# Substitutions in a minibinder against PTS glucose transporter subunit IIB

The target was subunit IIB of the PTS glucose transporter from Vibrionaceae, possibly a single domain of the protein. Its site combined a hydrophobic N-terminal helix with a neighbouring sheet, where nonpolar side chains lay beside an arginine.

Target sequence: MLNRLRQFFHFLTKTNPNIEQEVDDVIAALGGLDNILQSGACATRLRMHLNDTGRVDSEALKQLGAFGVVRLDKQNVQVIFGLKANSYSQLIEQKLQQLK

Starting binder, 69 residues: SSEEEAYRQQLKREINLAYDIYLDIIEMAEQAKEEDEDLKKAIEMFRSLLAEIRRELPEEYNEVVAANQ

Computed backbone of the complex, before any changes:
């Protein structure tokens, strides 16, 4: 019982030294960098503006730690990632700016 | 001790994170037009986690809940 709490807290608060590698997997699950128009975050949600939310792999996002995925429409999806949402949004924006 | 208080504050931050995610999953489920079984499972997972936290860490839990009201 206490061990289960410790596992959940570790899962929720784990800082990942390989977060840049994780972000590549997140981008692939969102349909690739060419599917991403804009990234943002609010609280514990990653907010994505995409060319086509039909290219989103919700199961891959959940295996990467997403607690929920909602397609708002054909171009907008929101993903609950917890603390990582802001970091992912910033790293995705950096990759988008590198294409300029 | 200051070490014990620092540990206690870290626990409260972790509880608050779990609480915030729980509320966010509920909000996302309300925004969904159809029932989503994965969101329902996530709600139940966090509800169970928060119940366990409330039982094991009642003072820290209550302080987090009070701060969010």
């Amino acid at each position: 019982m206490l061990n289960r709490l410790r596992q959940f807290f570790h899962f929720l608060t784990k800082t990942n030294p390989n977060i840049e590698q994780e972000v590549d997997d997140v981008i692939a699950a969102l349909g690739g960098l060419d599917n991403i128009l804009q990234s943002g975050a609010c609280a514990t949600r990653l907010r994505m503006h995409l060319n086509d939310t039909g290219r989103v792999d919700s199961e891959a996002l959940k295996q990467l730690g997403a607690f929920g995925v909602v397609r708002l429409d054909k171009q907008n999806v929101q993903v609950i990632f917890g603390l990582k949402a802001n970091s992912y949004s910033q790293l995705i924006e950096q990759k988008l700016q590198q294409l300029k | 001790s200051s070490e014990e208080e620092a540990y206690r504050q870290q626990l409260k931050r972790e509880i608050n994170l779990a609480y915030d995610i729980y509320l966010d999953i509920i909000e996302m489920a309300e925004q969904a037009k159809e029932e989503d079984e994965d969101l329902k499972k996530a709600i139940e997972m966090f509800r169970s986690l928060l119940a366990e936290i409330r039982r094991e860490l009642p003072e820290e839990y209550n302080e987090v809940v009070a701060a969010n009201q």

All structures and binding outcomes here were computed, and none came from an assay.

Binder helix 1 ran from target F9 and L12 across to T44, R45 and I80, while helix 2 met the target's N-terminal helix and F67. Each variant was built on and compared with the current lead, initially the starting binder.

## D24→T/R55→I

Binder D24, in helix 1, hydrogen-bonded to target T44 and the R45 backbone, formed a salt bridge with R45 and touched I80. Binder R55, in helix 2, had no consistent partner. Predicted affinity decreased sharply, and the variant could not be placed reliably. Losing the aspartate's charge was a likely cause, although the substitutions were not separated.

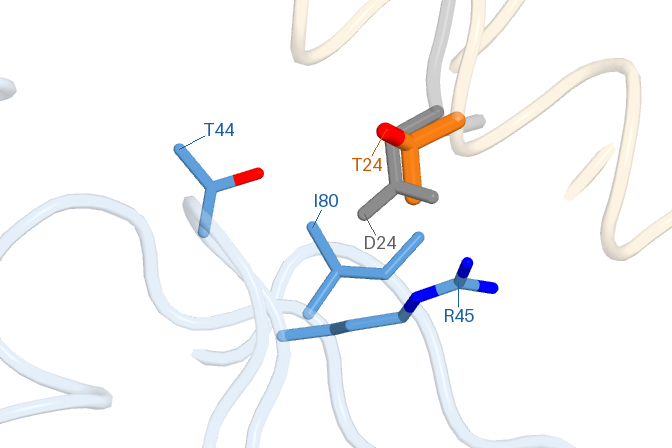
D24→T beside target T44, R45 and I80, with the old side chain gray, the new one orange and target residues blue. Each close-up shows one of several predicted models, with close polar atoms joined by dashes; a bond that most other predictions lack is treated as absent in the text.

## M28→F/M45→W

Binder M28, in helix 1, lay against target R45, G68, V69, V70, Q78 and I80, and binder M45, in helix 2, touched target F67. The variant scored below the current lead. Its binding geometry was uncertain, but either rigid aromatic ring may have fitted less well than flexible methionine.

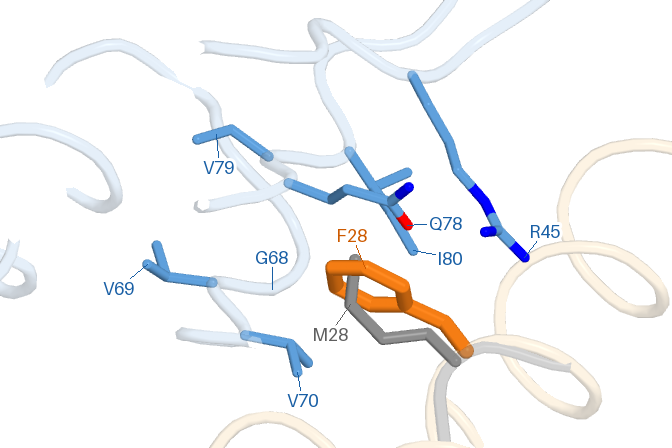
M28→F among target R45, V69, V70 and I80.

## M28→Q/L57→F

Glutamine replaced binder M28 over the target sheet, and phenylalanine replaced loop residue L57, which grazed target F9. Predicted binding was greatly reduced, with no dependable model of the complex. A polar amide may have suited the largely nonpolar sheet poorly, though L57→F could also have contributed.

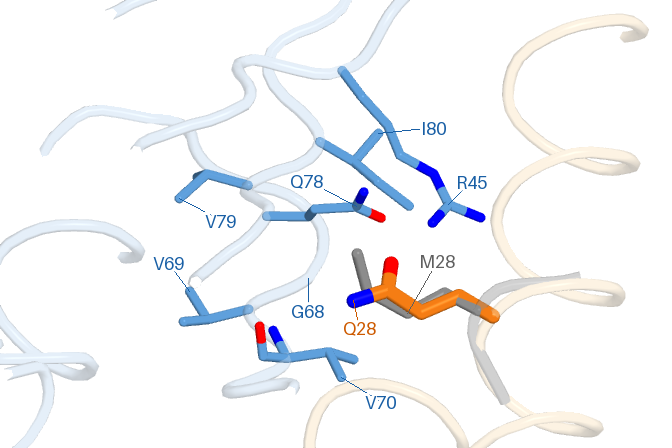
M28→Q, overlaid on the earlier design's pose, near target R45, V69, V70 and I80.

## E14→N/F46→Y

Binder E14, in helix 1, rested on target F9, and binder F46, in helix 2, on target F67. This variant was predicted to bind worse, and its contacts remained unresolved. Burying a tyrosine hydroxyl was one possible cost, and shortening the side chain at position 14 another.

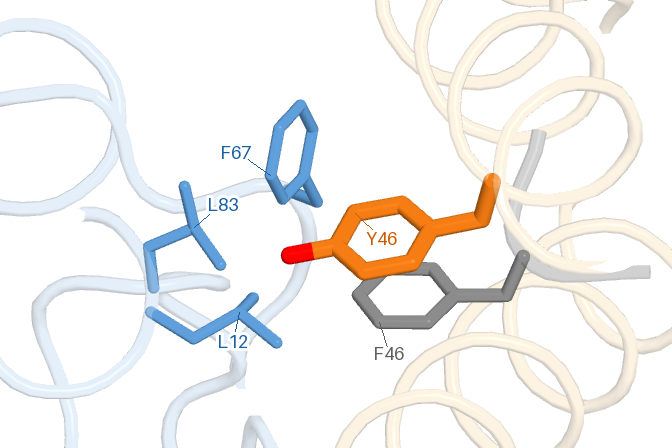
F46→Y with target L12, F67 and L83.

## L49→R

Binder L49, in helix 2, sat against target F8. With arginine there, predicted affinity increased, and the variant became the current lead. Binder R49 still touched target F8 but brought its positive charge near target R4. Elsewhere, binder A18 gained target F8, while binder M45 and E52 lost target F67 and L5, respectively. These contacts did not clearly explain the gain.

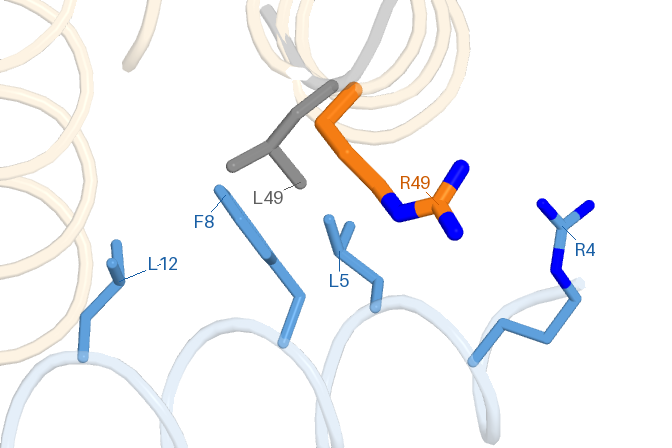
L49→R alongside target R4, L5, F8 and L12.

## F46→L

In the current lead, binder F46 nestled among target F8, L12 and F67. The leucine variant scored far below it and had no trustworthy placement. The smaller side chain probably could not bridge the target's helix and sheet as the ring had.

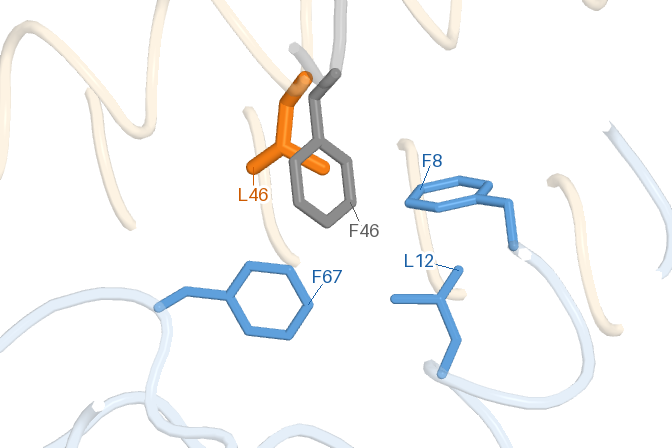
F46→L among target F8, L12 and F67.

## D24→R

Arginine replaced binder D24, the polar partner of target T44 and R45. Predicted affinity decreased steeply. No reliable complex emerged, plausibly because a long, positive side chain would turn the attraction to target R45 into repulsion.

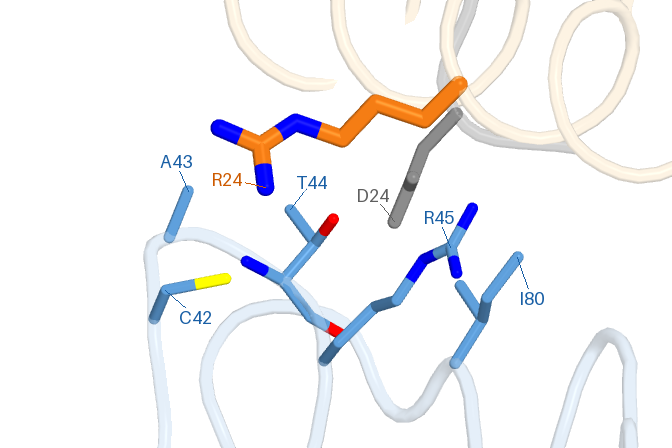
D24→R, superimposed on the earlier design's pose, with target T44, R45 and I80.

## D36→W

Binder D36, in the loop between the helices, only brushed target V69. The tryptophan variant was predicted to bind far worse, and its position on the target was unclear. So slight a contact did not explain the loss; the aspartate may have supported the loop's shape.

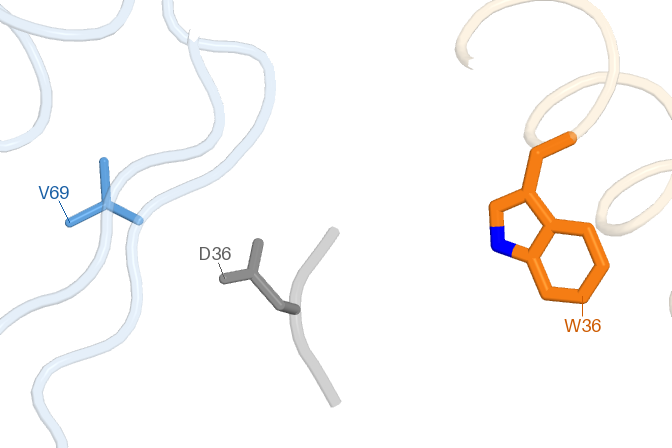
D36→W near target V69, overlaid on the earlier design's pose.

## A42→M

Binder A42, in helix 2, scarcely reached target F67. Methionine improved predicted binding and joined L49→R in the current lead. Binder M42 now lay against target F67, suggesting that its longer nonpolar side chain filled space left by alanine.

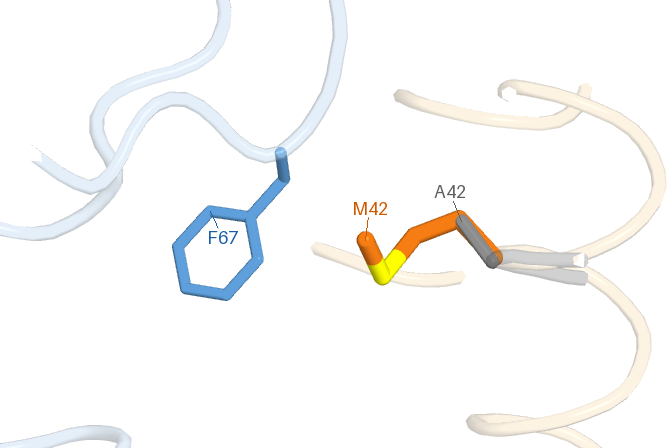
A42→M beside target F67.

## L17→R

Binder L17, in helix 1, contacted target L12 and L83. Predicted binding was much reduced with arginine. The complex could not be modelled with confidence, but this hydrophobic patch probably suited neither the new shape nor the charge.

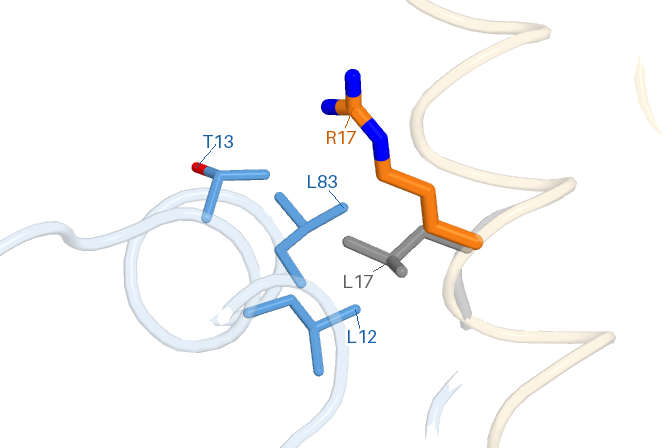
L17→R, placed on the earlier design's pose, with target L12, T13 and L83.

## E14→F/D24→H

These helix 1 substitutions replaced binder E14, against target F9, and binder D24, bonded to target T44 and R45. The pair scored far below the current lead and gave no settled geometry. Mostly neutral histidine would be expected to lose the salt bridge, although the phenylalanine's share was unknown.

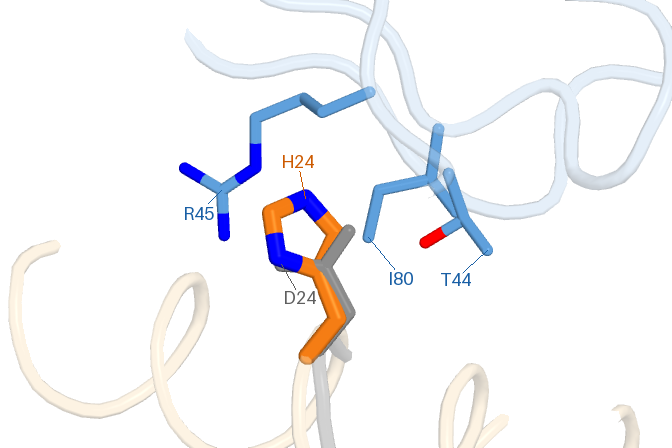
D24→H, overlaid on the earlier design's pose, beside target T44, R45 and I80.

## E14→V

Binder E14, which leaned on target F9, was changed alone. Predicted binding was essentially unchanged, so the current lead stayed. Valine kept target F9 and added T13. Binder R49 and L57 gained target R4 and F9, respectively, while binder I15 lost target F9. The glutamate's charge appeared dispensable.

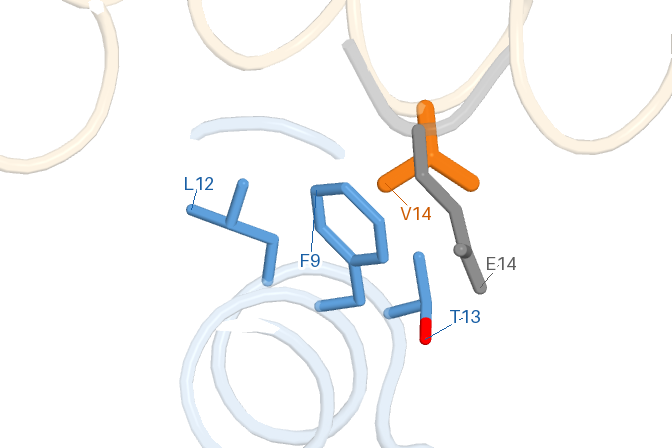
E14→V with target F9, L12 and T13.

## I15→P

Binder I15, in helix 1, touched target F9. Proline caused a large decrease in predicted affinity and left the binding mode undefined. Lacking a backbone amide hydrogen, it probably disrupted the helix.

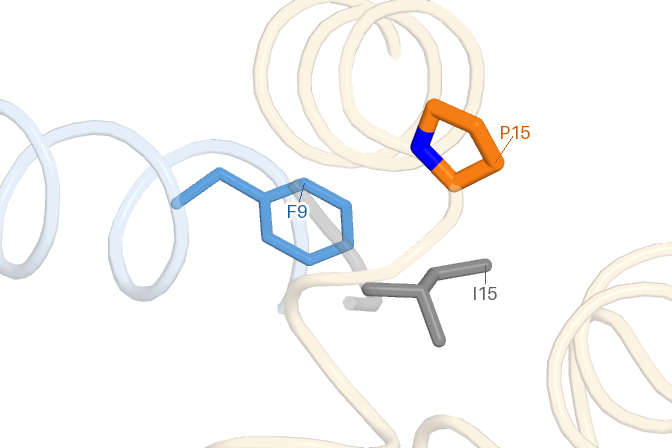
I15→P next to target F9, superimposed on the earlier design's pose.

## L17→M

Methionine replaced binder L17 against target L12 and L83. The variant was predicted to bind much worse. Binder M17 retained those partners and added target T13, so the contacts did not account for the drop. Together with L17→R, this suggested a preference for leucine's compact, branched shape.

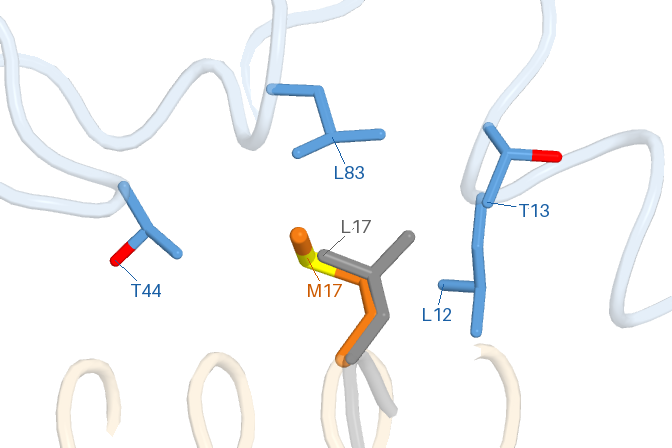
L17→M among target L12, T13, T44 and L83.

## E52→D

Binder E52, in helix 2, formed a salt bridge with target R4. The variant scored about level with the current lead and was not kept. The shorter aspartate only skimmed target R4 and L5, implying that the bridge contributed little.

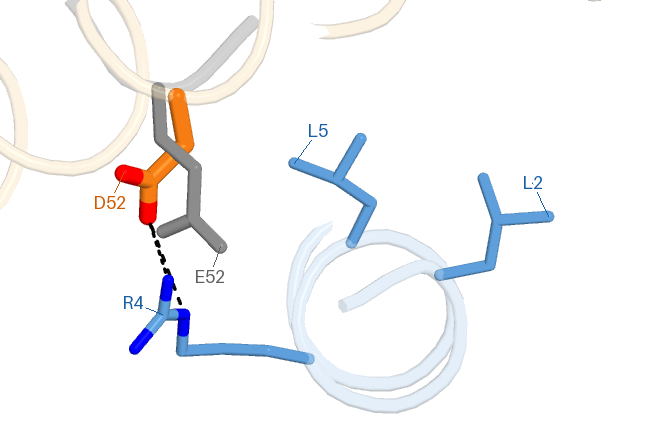
E52→D near target L2, R4 and L5.

## I25→L/R49→G

Binder I25, in helix 1, met target F67 and I80, while binder R49 rested on target F8. Predicted affinity increased, and both substitutions entered the current lead. Leucine kept isoleucine's partners, and glycine hardly reached target F8. Binder E14, A18 and M42 gained target T13, L12 and F11, respectively; binder D38 and M45 lost packing against target K62 and F8. The helices may have settled more favorably on the target, but neither substitution could be credited alone.

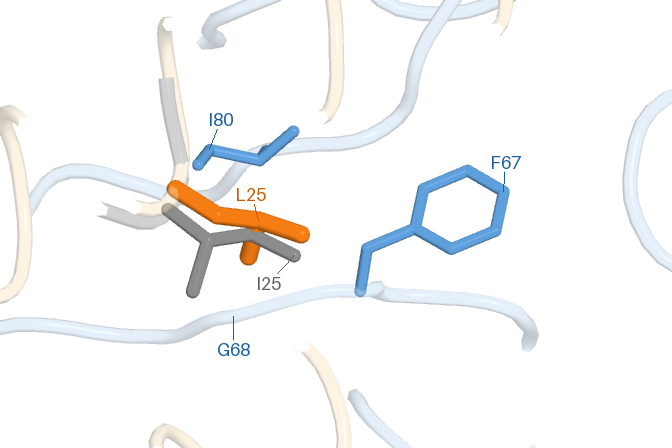
I25→L with target F67, G68 and I80.

## D24→E/F46→L

Binder D24 still bonded to target T44 and R45, and binder F46 now touched target F8, F11, L12 and F67. Predicted binding was strongly reduced. Glutamate kept the bonds to target R45 but lost the hydrogen bond to T44, while leucine retained only target F8. Other contacts shifted, including a new salt bridge from binder E27 to target R45. Since F46→L alone had been very costly earlier, it may have explained the drop, leaving the effect of D24→E uncertain.

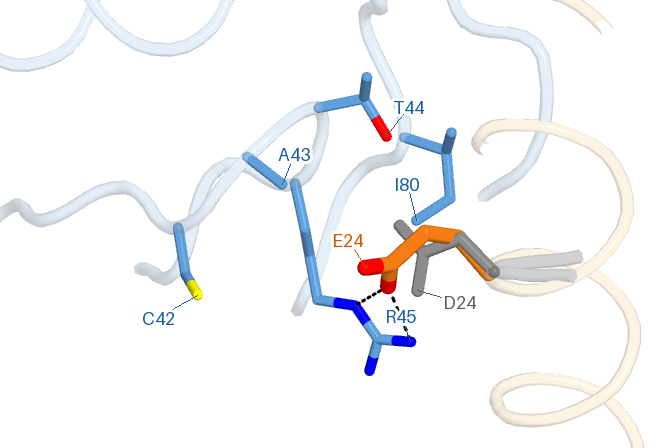
D24→E beside target T44, R45 and I80.

## The final design and what the target favors

The best design carried I25→L/A42→M/L49→G relative to the start. It was predicted to bind far better than the starting binder, and its interface was modelled with confidence.

Final sequence: SSEEEAYRQQLKREINLAYDIYLDLIEMAEQAKEEDEDLKKMIEMFRSGLAEIRRELPEEYNEVVAANQ

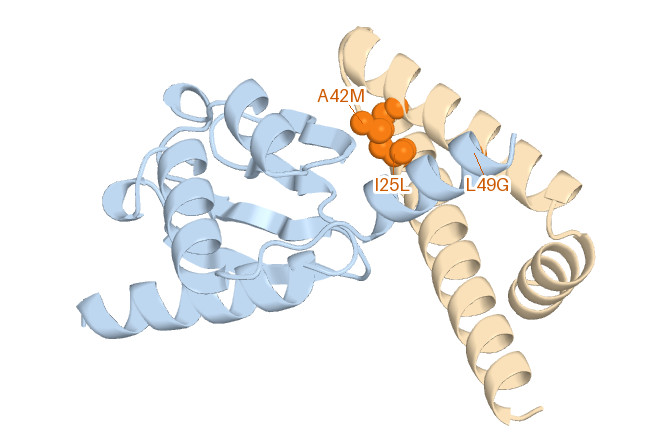
The final complex, with the target pale blue, the binder pale orange and side chains that differ from the start as orange spheres.

On binder helix 1, the predictions favored aspartate at position 24, bonded to target T44 and R45, and leucine at 17, against target L12 and L83. Nonpolar binder residues I21, L25 and M28 covered the region around target F67 and I80, although position 21 was never varied and the others changed only in pairs.

On helix 2, they favored phenylalanine at 46, spanning target F8, F11, L12 and F67, and methionine at 42, reaching target F11 and F67. Binder position 49 needed no large side chain, at least alongside L25, while 14 tolerated valine and 52 aspartate.

The predictions argued against reversing the charge at binder position 24, shrinking 46 to leucine, or placing arginine or methionine at 17, proline at 15 or tryptophan at 36. Overall, they favored intact helices bearing closely fitted hydrophobic side chains, with a short acidic anchor at target R45.